The target is a DUF2769 domain-containing protein from Bacillota, or possibly one domain of it. Its binding site spans several helices and the neighboring loops, mixing aromatic and aliphatic side chains with arginines.

Target sequence: MEEATQPKVCRCLLRDMTGENDYLRSVERYRATMPRRLRTPDALYETRLACCRDCEALQNGTCMQCGCYVEMRAARSDMHCPLTEPRW

The binder is a 64-residue minibinder that faces this site with its beta strands.

Starting sequence: HETRNLLVKMPDGTIRWVHAVLIMGDEVARIFRKIDKDNNMYGIIEYKETGEIELLFMFKLPQQ

Backbone model:
Amino acid sequence: MEEATQPKVCRCLLRDMTGENDYLRSVERYRATMPRRLRTPDALYETRLACCRDCEALQNGTCMQCGCYVEMRAARSDMHCPLTEPRW
Amino acid sequence: HETRNLLVKMPDGTIRWVHAVLIMGDEVARIFRKIDKDNNMYGIIEYKETGEIELLFMFKLPQQ
């Protein structure tokens, strides 16, 4: 069992850091609870997350521009990327 | 910036108070962040309709 320190800031999604099925289930619950008008369609959601994976503002699942978890913010169809030139 | 004391069930089954910062909200839920003194980051969600509080994730942040 090892508790070695994690070496660095990860430019990655939370799902990549936790590796836990419980987290994915929780995200699915949040998305399923939204009224349809607020719920980002699945294809668009994954497109938004792909944009965040390539963004320099992504650190440990968090967009440093707004401080939000990108997987939660991207799930809202009424939200957009907080950058001056939004990527989504 | 708004904070809340939330009663959260942890992965080990224990229940504890977490003083957390609101980072995002909508008509369905409020989402909070806590970074504790051991550098663990917690994501917490509160559903508005039921009042249910759920731990989204917890992991230790890397040291700089």

All structures and binding outcomes here are computed, and none is a laboratory measurement. Each step applies one or more swaps to the current lead, the best design so far, which at first is the starting sequence.

Q: What does E54G do?

A: It is predicted to weaken binding. The binder's Glu54 hydrogen-bonds to target Ser26 and forms a salt bridge with target Arg29. Glycine has no side chain to do either, and the binder's Tyr47 also loses its hold on target Tyr30. The acid probably helps seat the strands against this helix, and it stays.

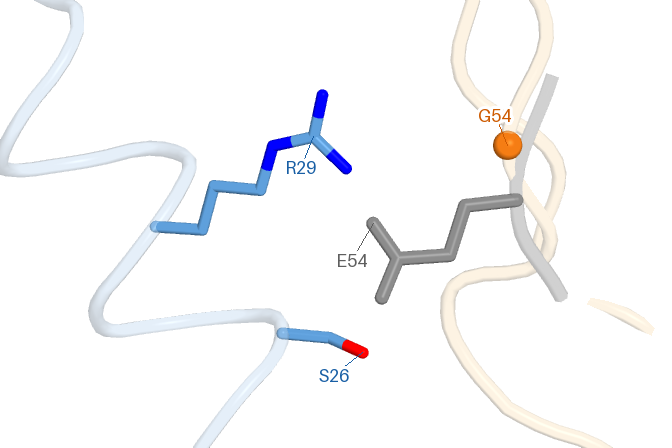
E54G beside target Ser26 and Arg29, with the old side chain in gray, the new in orange and target residues in blue. Here and below, any dashes link polar atoms that lie close in one sampled model; the text counts only contacts that most of the models share.

Q: How does A29E fare?

A: Predicted affinity falls. The binder's Ala29 rests against target Tyr30. Glutamate keeps that contact, adding a hydrogen bond to Tyr30 and a salt bridge to target Arg76. However, the binder's Asp26 loses its own hydrogen bond to Tyr30 and its packing against Arg76, suggesting that the two acids compete for partners.

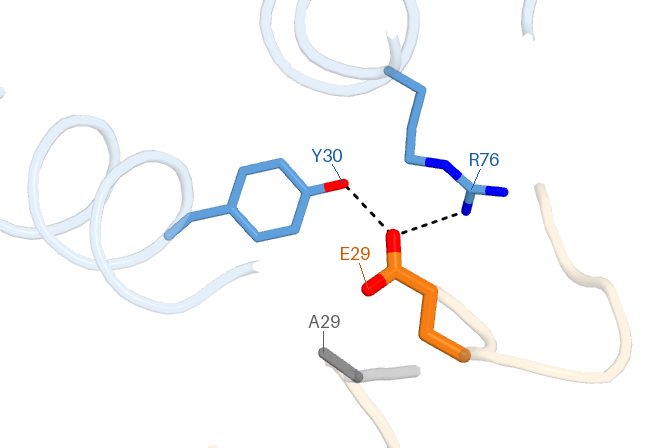
A29E with target Tyr30 and Arg76.

Q: What about A29I + R33W + F57Q + P62W?

A: Computed binding drops sharply, and the binder cannot be placed reliably. In the current lead, Ala29 meets target Tyr30, Arg33 hydrogen-bonds to the backbone of target Gly67, Phe57 nestles among target Leu14, Thr18, Tyr23 and Tyr69, and Pro62 brushes the target's loops. Added bulk or lost hydrophobic contact could be responsible, but no swap can be singled out.

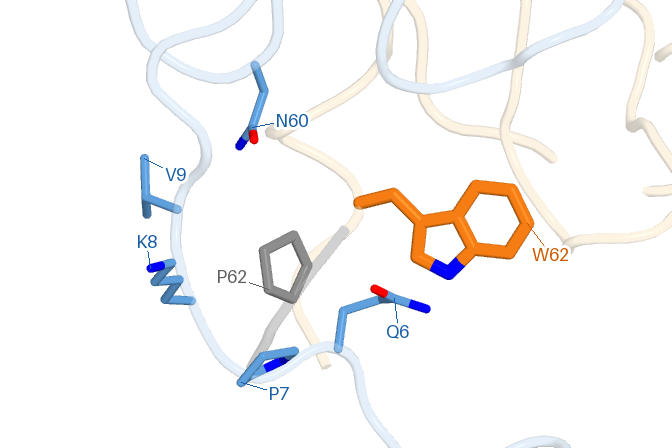
P62W near target Gln6, Pro7, Lys8, Val9 and Asn60, with the variant overlaid on the earlier design's pose.

Q: What happens with E52Q?

A: It scores below the current lead. The binder's Glu52 pairs with target Arg29, whereas glutamine finds no lasting partner. Since the two side chains are nearly the same size, the negative charge is probably what matters.

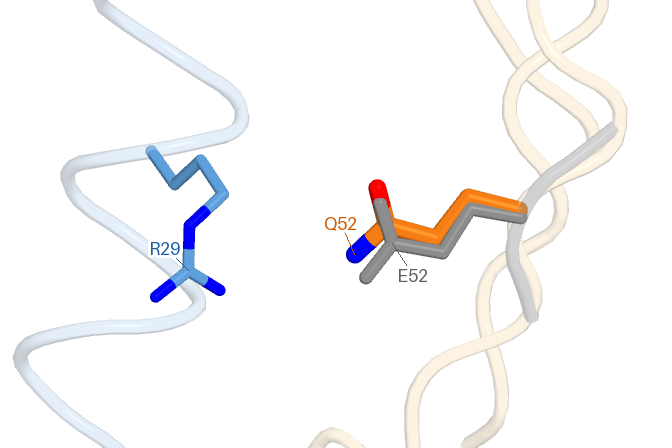
E52Q next to target Arg29.

Q: What is the effect of D26F?

A: It is predicted to diminish binding. The binder's Asp26 hydrogen-bonds to target Tyr30 and forms a salt bridge with target Arg76. Phenylalanine instead lies against target Tyr30 and Met79, while binder residues 28, 29 and 31 each lose some packing. The new hydrophobic contact seems a poor trade for the polar links.

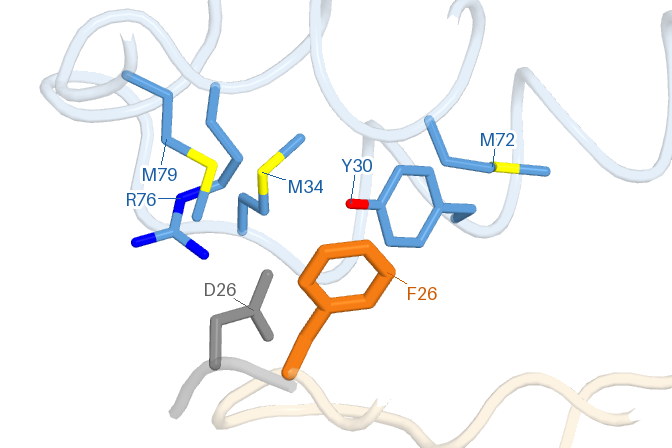
D26F among target Tyr30, Met34, Met72, Arg76 and Met79.

Q: How does L22V + M24E + D26F + F57Y compare?

A: Predicted affinity falls steeply, and no dependable binding arrangement emerges. In the current lead, Leu22 makes no steady target contact, Met24 lies against target Cys68, Met72 and Arg73, and Phe57 occupies the patch around target Leu14. D26F is already unfavorable alone, but the shares of the other swaps cannot be separated.

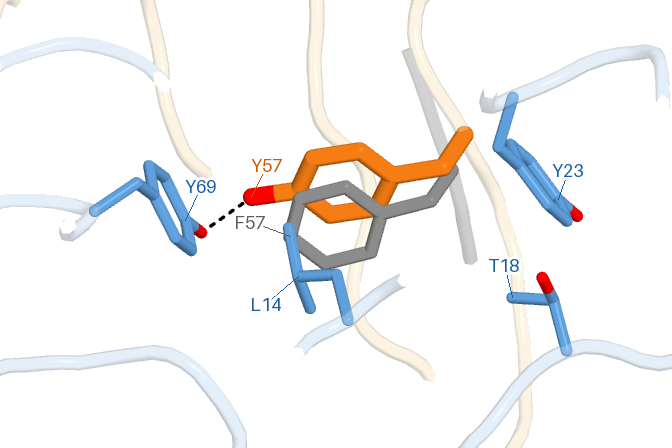
F57Y with target Leu14, Thr18, Tyr23 and Tyr69.

Q: What comes of V28I + F32M + L61N + P62L?

A: The variant scores far below the current lead. Beforehand, the binder's loop residues Val28 and Leu61 do some packing, the former against target Thr33 and Met34, the latter against target Asn60. Its Phe32 and Pro62 only graze the target. The variant's placement is too uncertain for contacts to explain the loss.

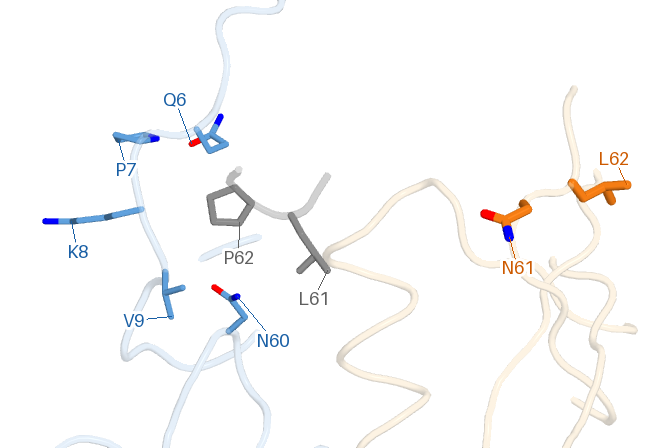
P62L and L61N near target Gln6 to Val9 and Asn60, with the variant overlaid on the earlier design's pose.

Q: What does I31M + Y42W + E52R + L56N do?

A: Computed binding goes down. The binder shifts on the target, and its Arg52 sits near target Arg29, turning an attraction into a likely repulsion. Binder Met31 lacks isoleucine's contact with target Tyr69, while Trp42 retains the backbone hydrogen bond to it. Binder position 56 leaves target Met72 and, as asparagine, hydrogen-bonds to target Ser26 and the Tyr23 backbone. The charge reversal is a plausible contributor, given E52Q, but is not isolated here.

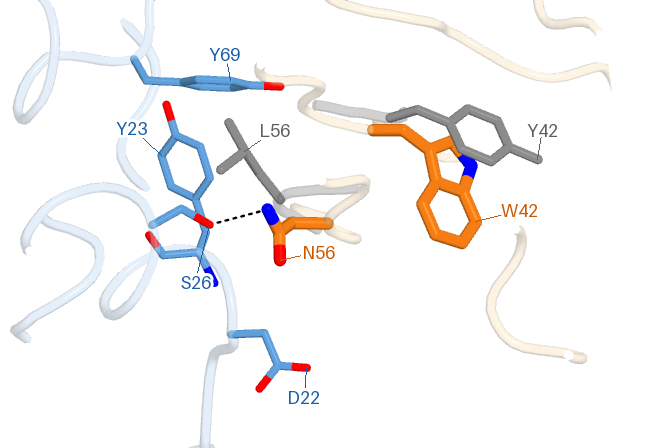
L56N and Y42W with target Asp22, Tyr23, Ser26 and Tyr69, the old binder overlaid on the new pose.

Q: How does I31G turn out?

A: It is predicted to weaken binding. The binder's Ile31 touches target Tyr30, Tyr69 and Met72, and glycine holds on to none of them. Some contacts form elsewhere, but binder Arg33 and Met41 also stop packing against Tyr69. Removing the side chain probably leaves a hollow in the hydrophobic middle of the interface.

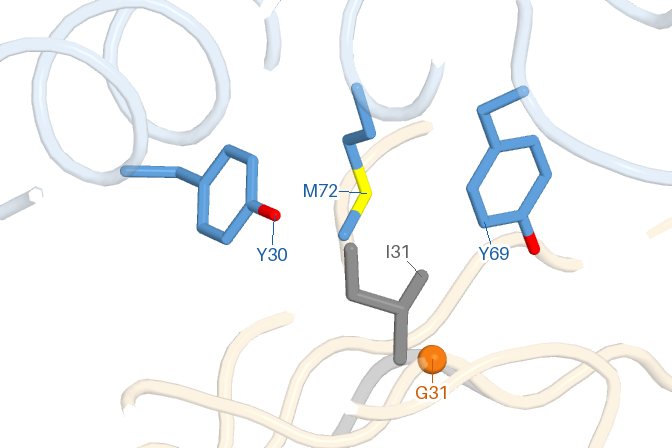
I31G facing target Tyr30, Tyr69 and Met72.

Q: What about Y47W?

A: Predicted affinity rises, and this variant becomes the current lead. The binder's Tyr47 lies against target Arg29, Tyr30 and Thr33 and hydrogen-bonds to the Tyr30 backbone. Tryptophan gives up that bond and Thr33 but reaches target Ser26, so its broader ring may cover the helix better. Meanwhile, the backbone hydrogen bond to target Tyr69 passes from binder Tyr42 to Phe32.

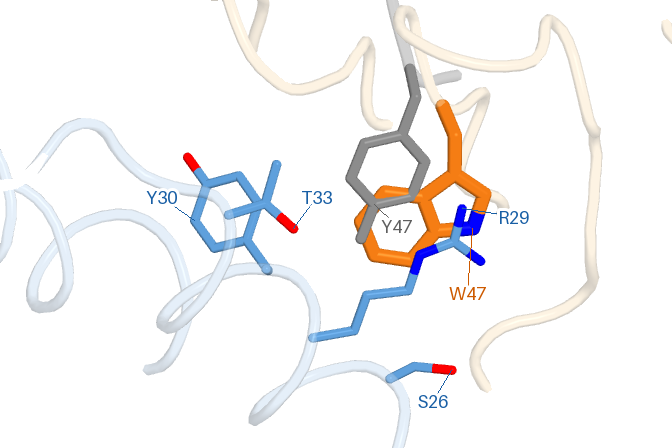
Y47W beside target Ser26, Arg29, Tyr30 and Thr33.

Q: What happens with I23M + G25E + W47Y + P62Y?

A: Computed binding goes down sharply, so the current lead keeps Trp47. Binder position 23 moves from target Tyr69 to Gly67. Glu25 finds no stable partner where glycine skimmed target Arg76, and Tyr62 only brushes target Pro7 and Lys8, where proline sat against Lys8. The binder's Tyr47 regains its old contacts, undoing a favorable swap. These modest changes do not readily explain so large a drop.

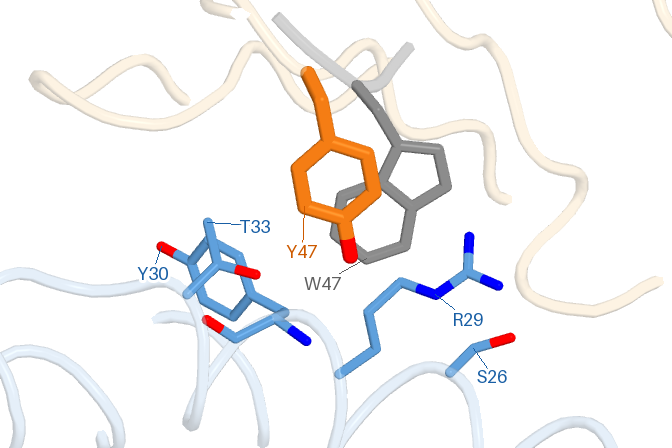
W47Y beside target Ser26, Arg29, Tyr30 and Thr33.

Q: What is the effect of M41H?

A: It is predicted to diminish binding greatly. The binder's Met41 leans on target Tyr69, and with histidine there the complex cannot be modelled with confidence. A rigid, more polar ring may be unable to fit against the tyrosine as flexible methionine does.

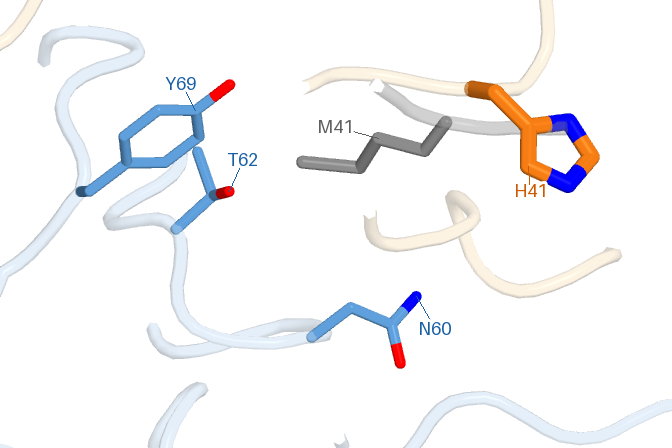
M41H near target Asn60, Thr62 and Tyr69, with the variant overlaid on the earlier design's pose.

Q: How does I23K fare?

A: It scores below the current lead. The binder's Ile23 sits against target Tyr69, whereas lysine touches target Gly67, and binder Arg33 loses its hydrogen bond to that glycine's backbone. Binder Met24 and Ile31 also part from target Tyr30. Methionine at position 23 likewise left Tyr69, which suggests that a branched hydrophobic side chain fits better.

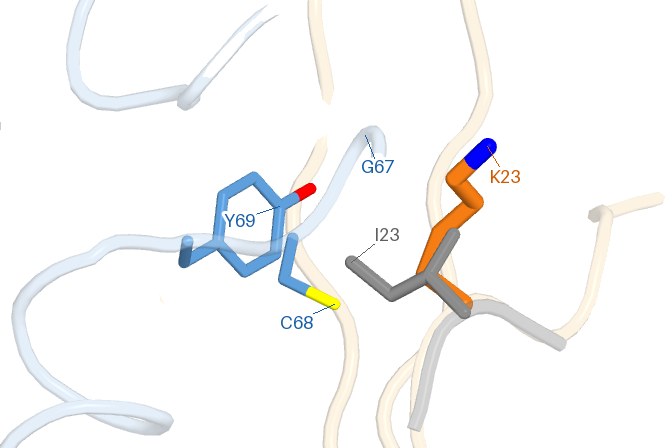
I23K with target Gly67, Cys68 and Tyr69.

Q: What comes of D26F + V28D + W47Y + F59I?

A: Predicted affinity falls. Binder position 26 trades its polar links for packing against target Met72, Arg76 and Met79. Asp28 takes over the salt bridge to Arg76, giving up valine's contacts with target Tyr30, Thr33 and Met34. The binder's Tyr47 hardly reaches Tyr30, and its position 59 exchanges target Asn60 for Thr18 while keeping Leu14 and Met17. Poorer coverage of Tyr30 may be the shared cost.

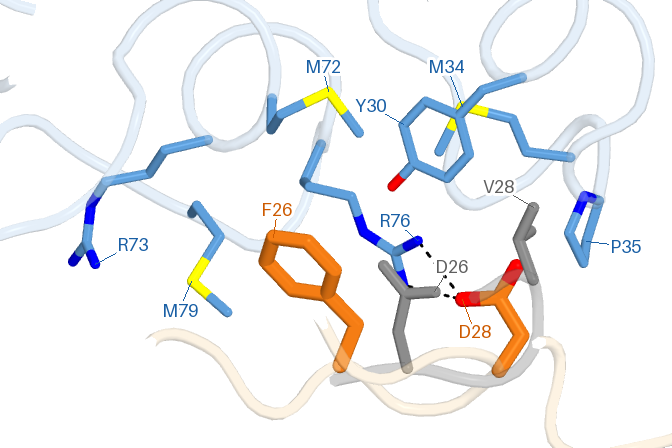
D26F and V28D among target Tyr30, Met34, Met72, Arg76 and Met79.

Q: How does D26F + V28D + W47F + F59G compare?

A: It scores far below the current lead, with no trustworthy placement on the target. The swaps remove the binder's Asp26 and Val28, shrink its ring at position 47, and delete the side chain that meets target Leu14, Met17 and Asn60. Disturbing both ends of the interface together may be too much.

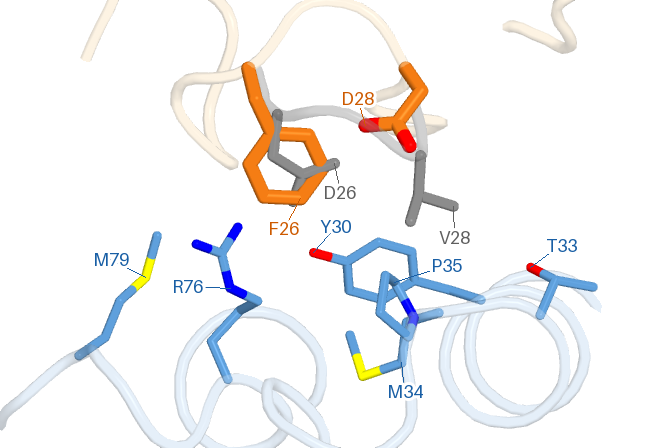
D26F and V28D with target Tyr30, Thr33, Met34, Pro35, Arg76 and Met79.

Q: What does M24E + W47Y + F57I + F59I do?

A: It is predicted to strengthen binding, and all four swaps enter the current lead. Where the binder's Met24 packed against target Tyr30, Met72 and Arg73, glutamate touches Cys68 and forms salt bridges with Arg73 and Arg76. The backbone of binder Gly25 gains a hydrogen bond to Arg76, and Tyr47 restores its bond to the Tyr30 backbone. Binder Ile57 keeps target Leu14, Thr18 and Tyr23 but loses Tyr69, while Ile59 keeps only target Met17.

Charge pairing is an appealing explanation, but the credit belongs to the set: M24E, W47Y and F59I each also appear in losing combinations.

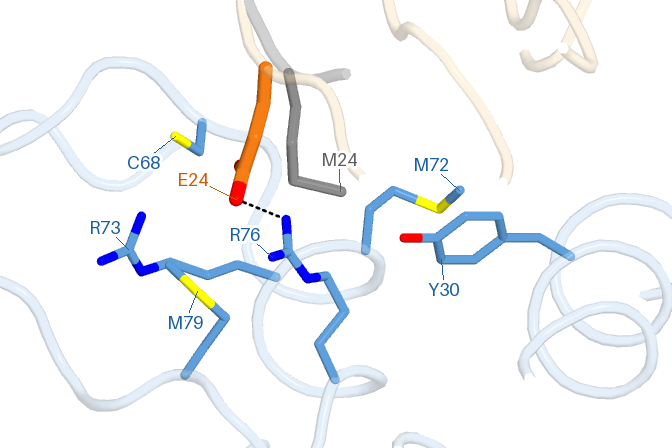
M24E among target Tyr30, Cys68, Met72, Arg73, Arg76 and Met79.

This variant is the best overall, with predicted binding far above the start. Because position 47 returns to tyrosine, its net change is M24E + F57I + F59I.

Final sequence: HETRNLLVKMPDGTIRWVHAVLIEGDEVARIFRKIDKDNNMYGIIEYKETGEIELLIMIKLPQQ

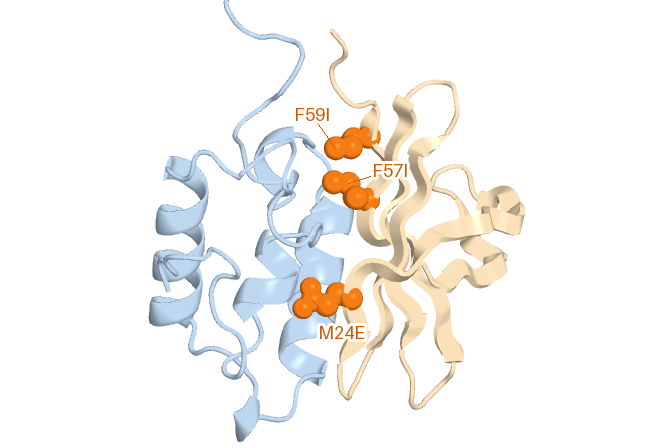
The whole final complex, with the target in pale blue, the binder in pale orange and side chains that differ from the start as orange spheres.

So what does this target want? The predictions favor a hydrophobic center flanked by acids. Binder Ile23, Ile31 and Met41 pack around target Tyr69, while Val28, a small Ala29 and Ile45 cover target Tyr30. On one flank, binder Glu52 and Glu54 pair with target Arg29. On the other, binder Asp26 links target Tyr30 and Arg76, and in the best combination Glu24 reaches target Arg73 and Arg76.

Binder position 47 suits a large aromatic: tryptophan scores above tyrosine in the direct comparison, although the best design carries tyrosine. Positions 57 and 59 present hydrophobic side chains to the patch around target Leu14 and Met17, with isoleucines accepted as part of that design.

The predictions argue against neutralizing or reversing the acids facing Arg29, replacing Asp26 with phenylalanine, or crowding it with an acid at binder position 29. They also disfavor hollowing out position 31 and putting polar or charged side chains at positions 23 and 41.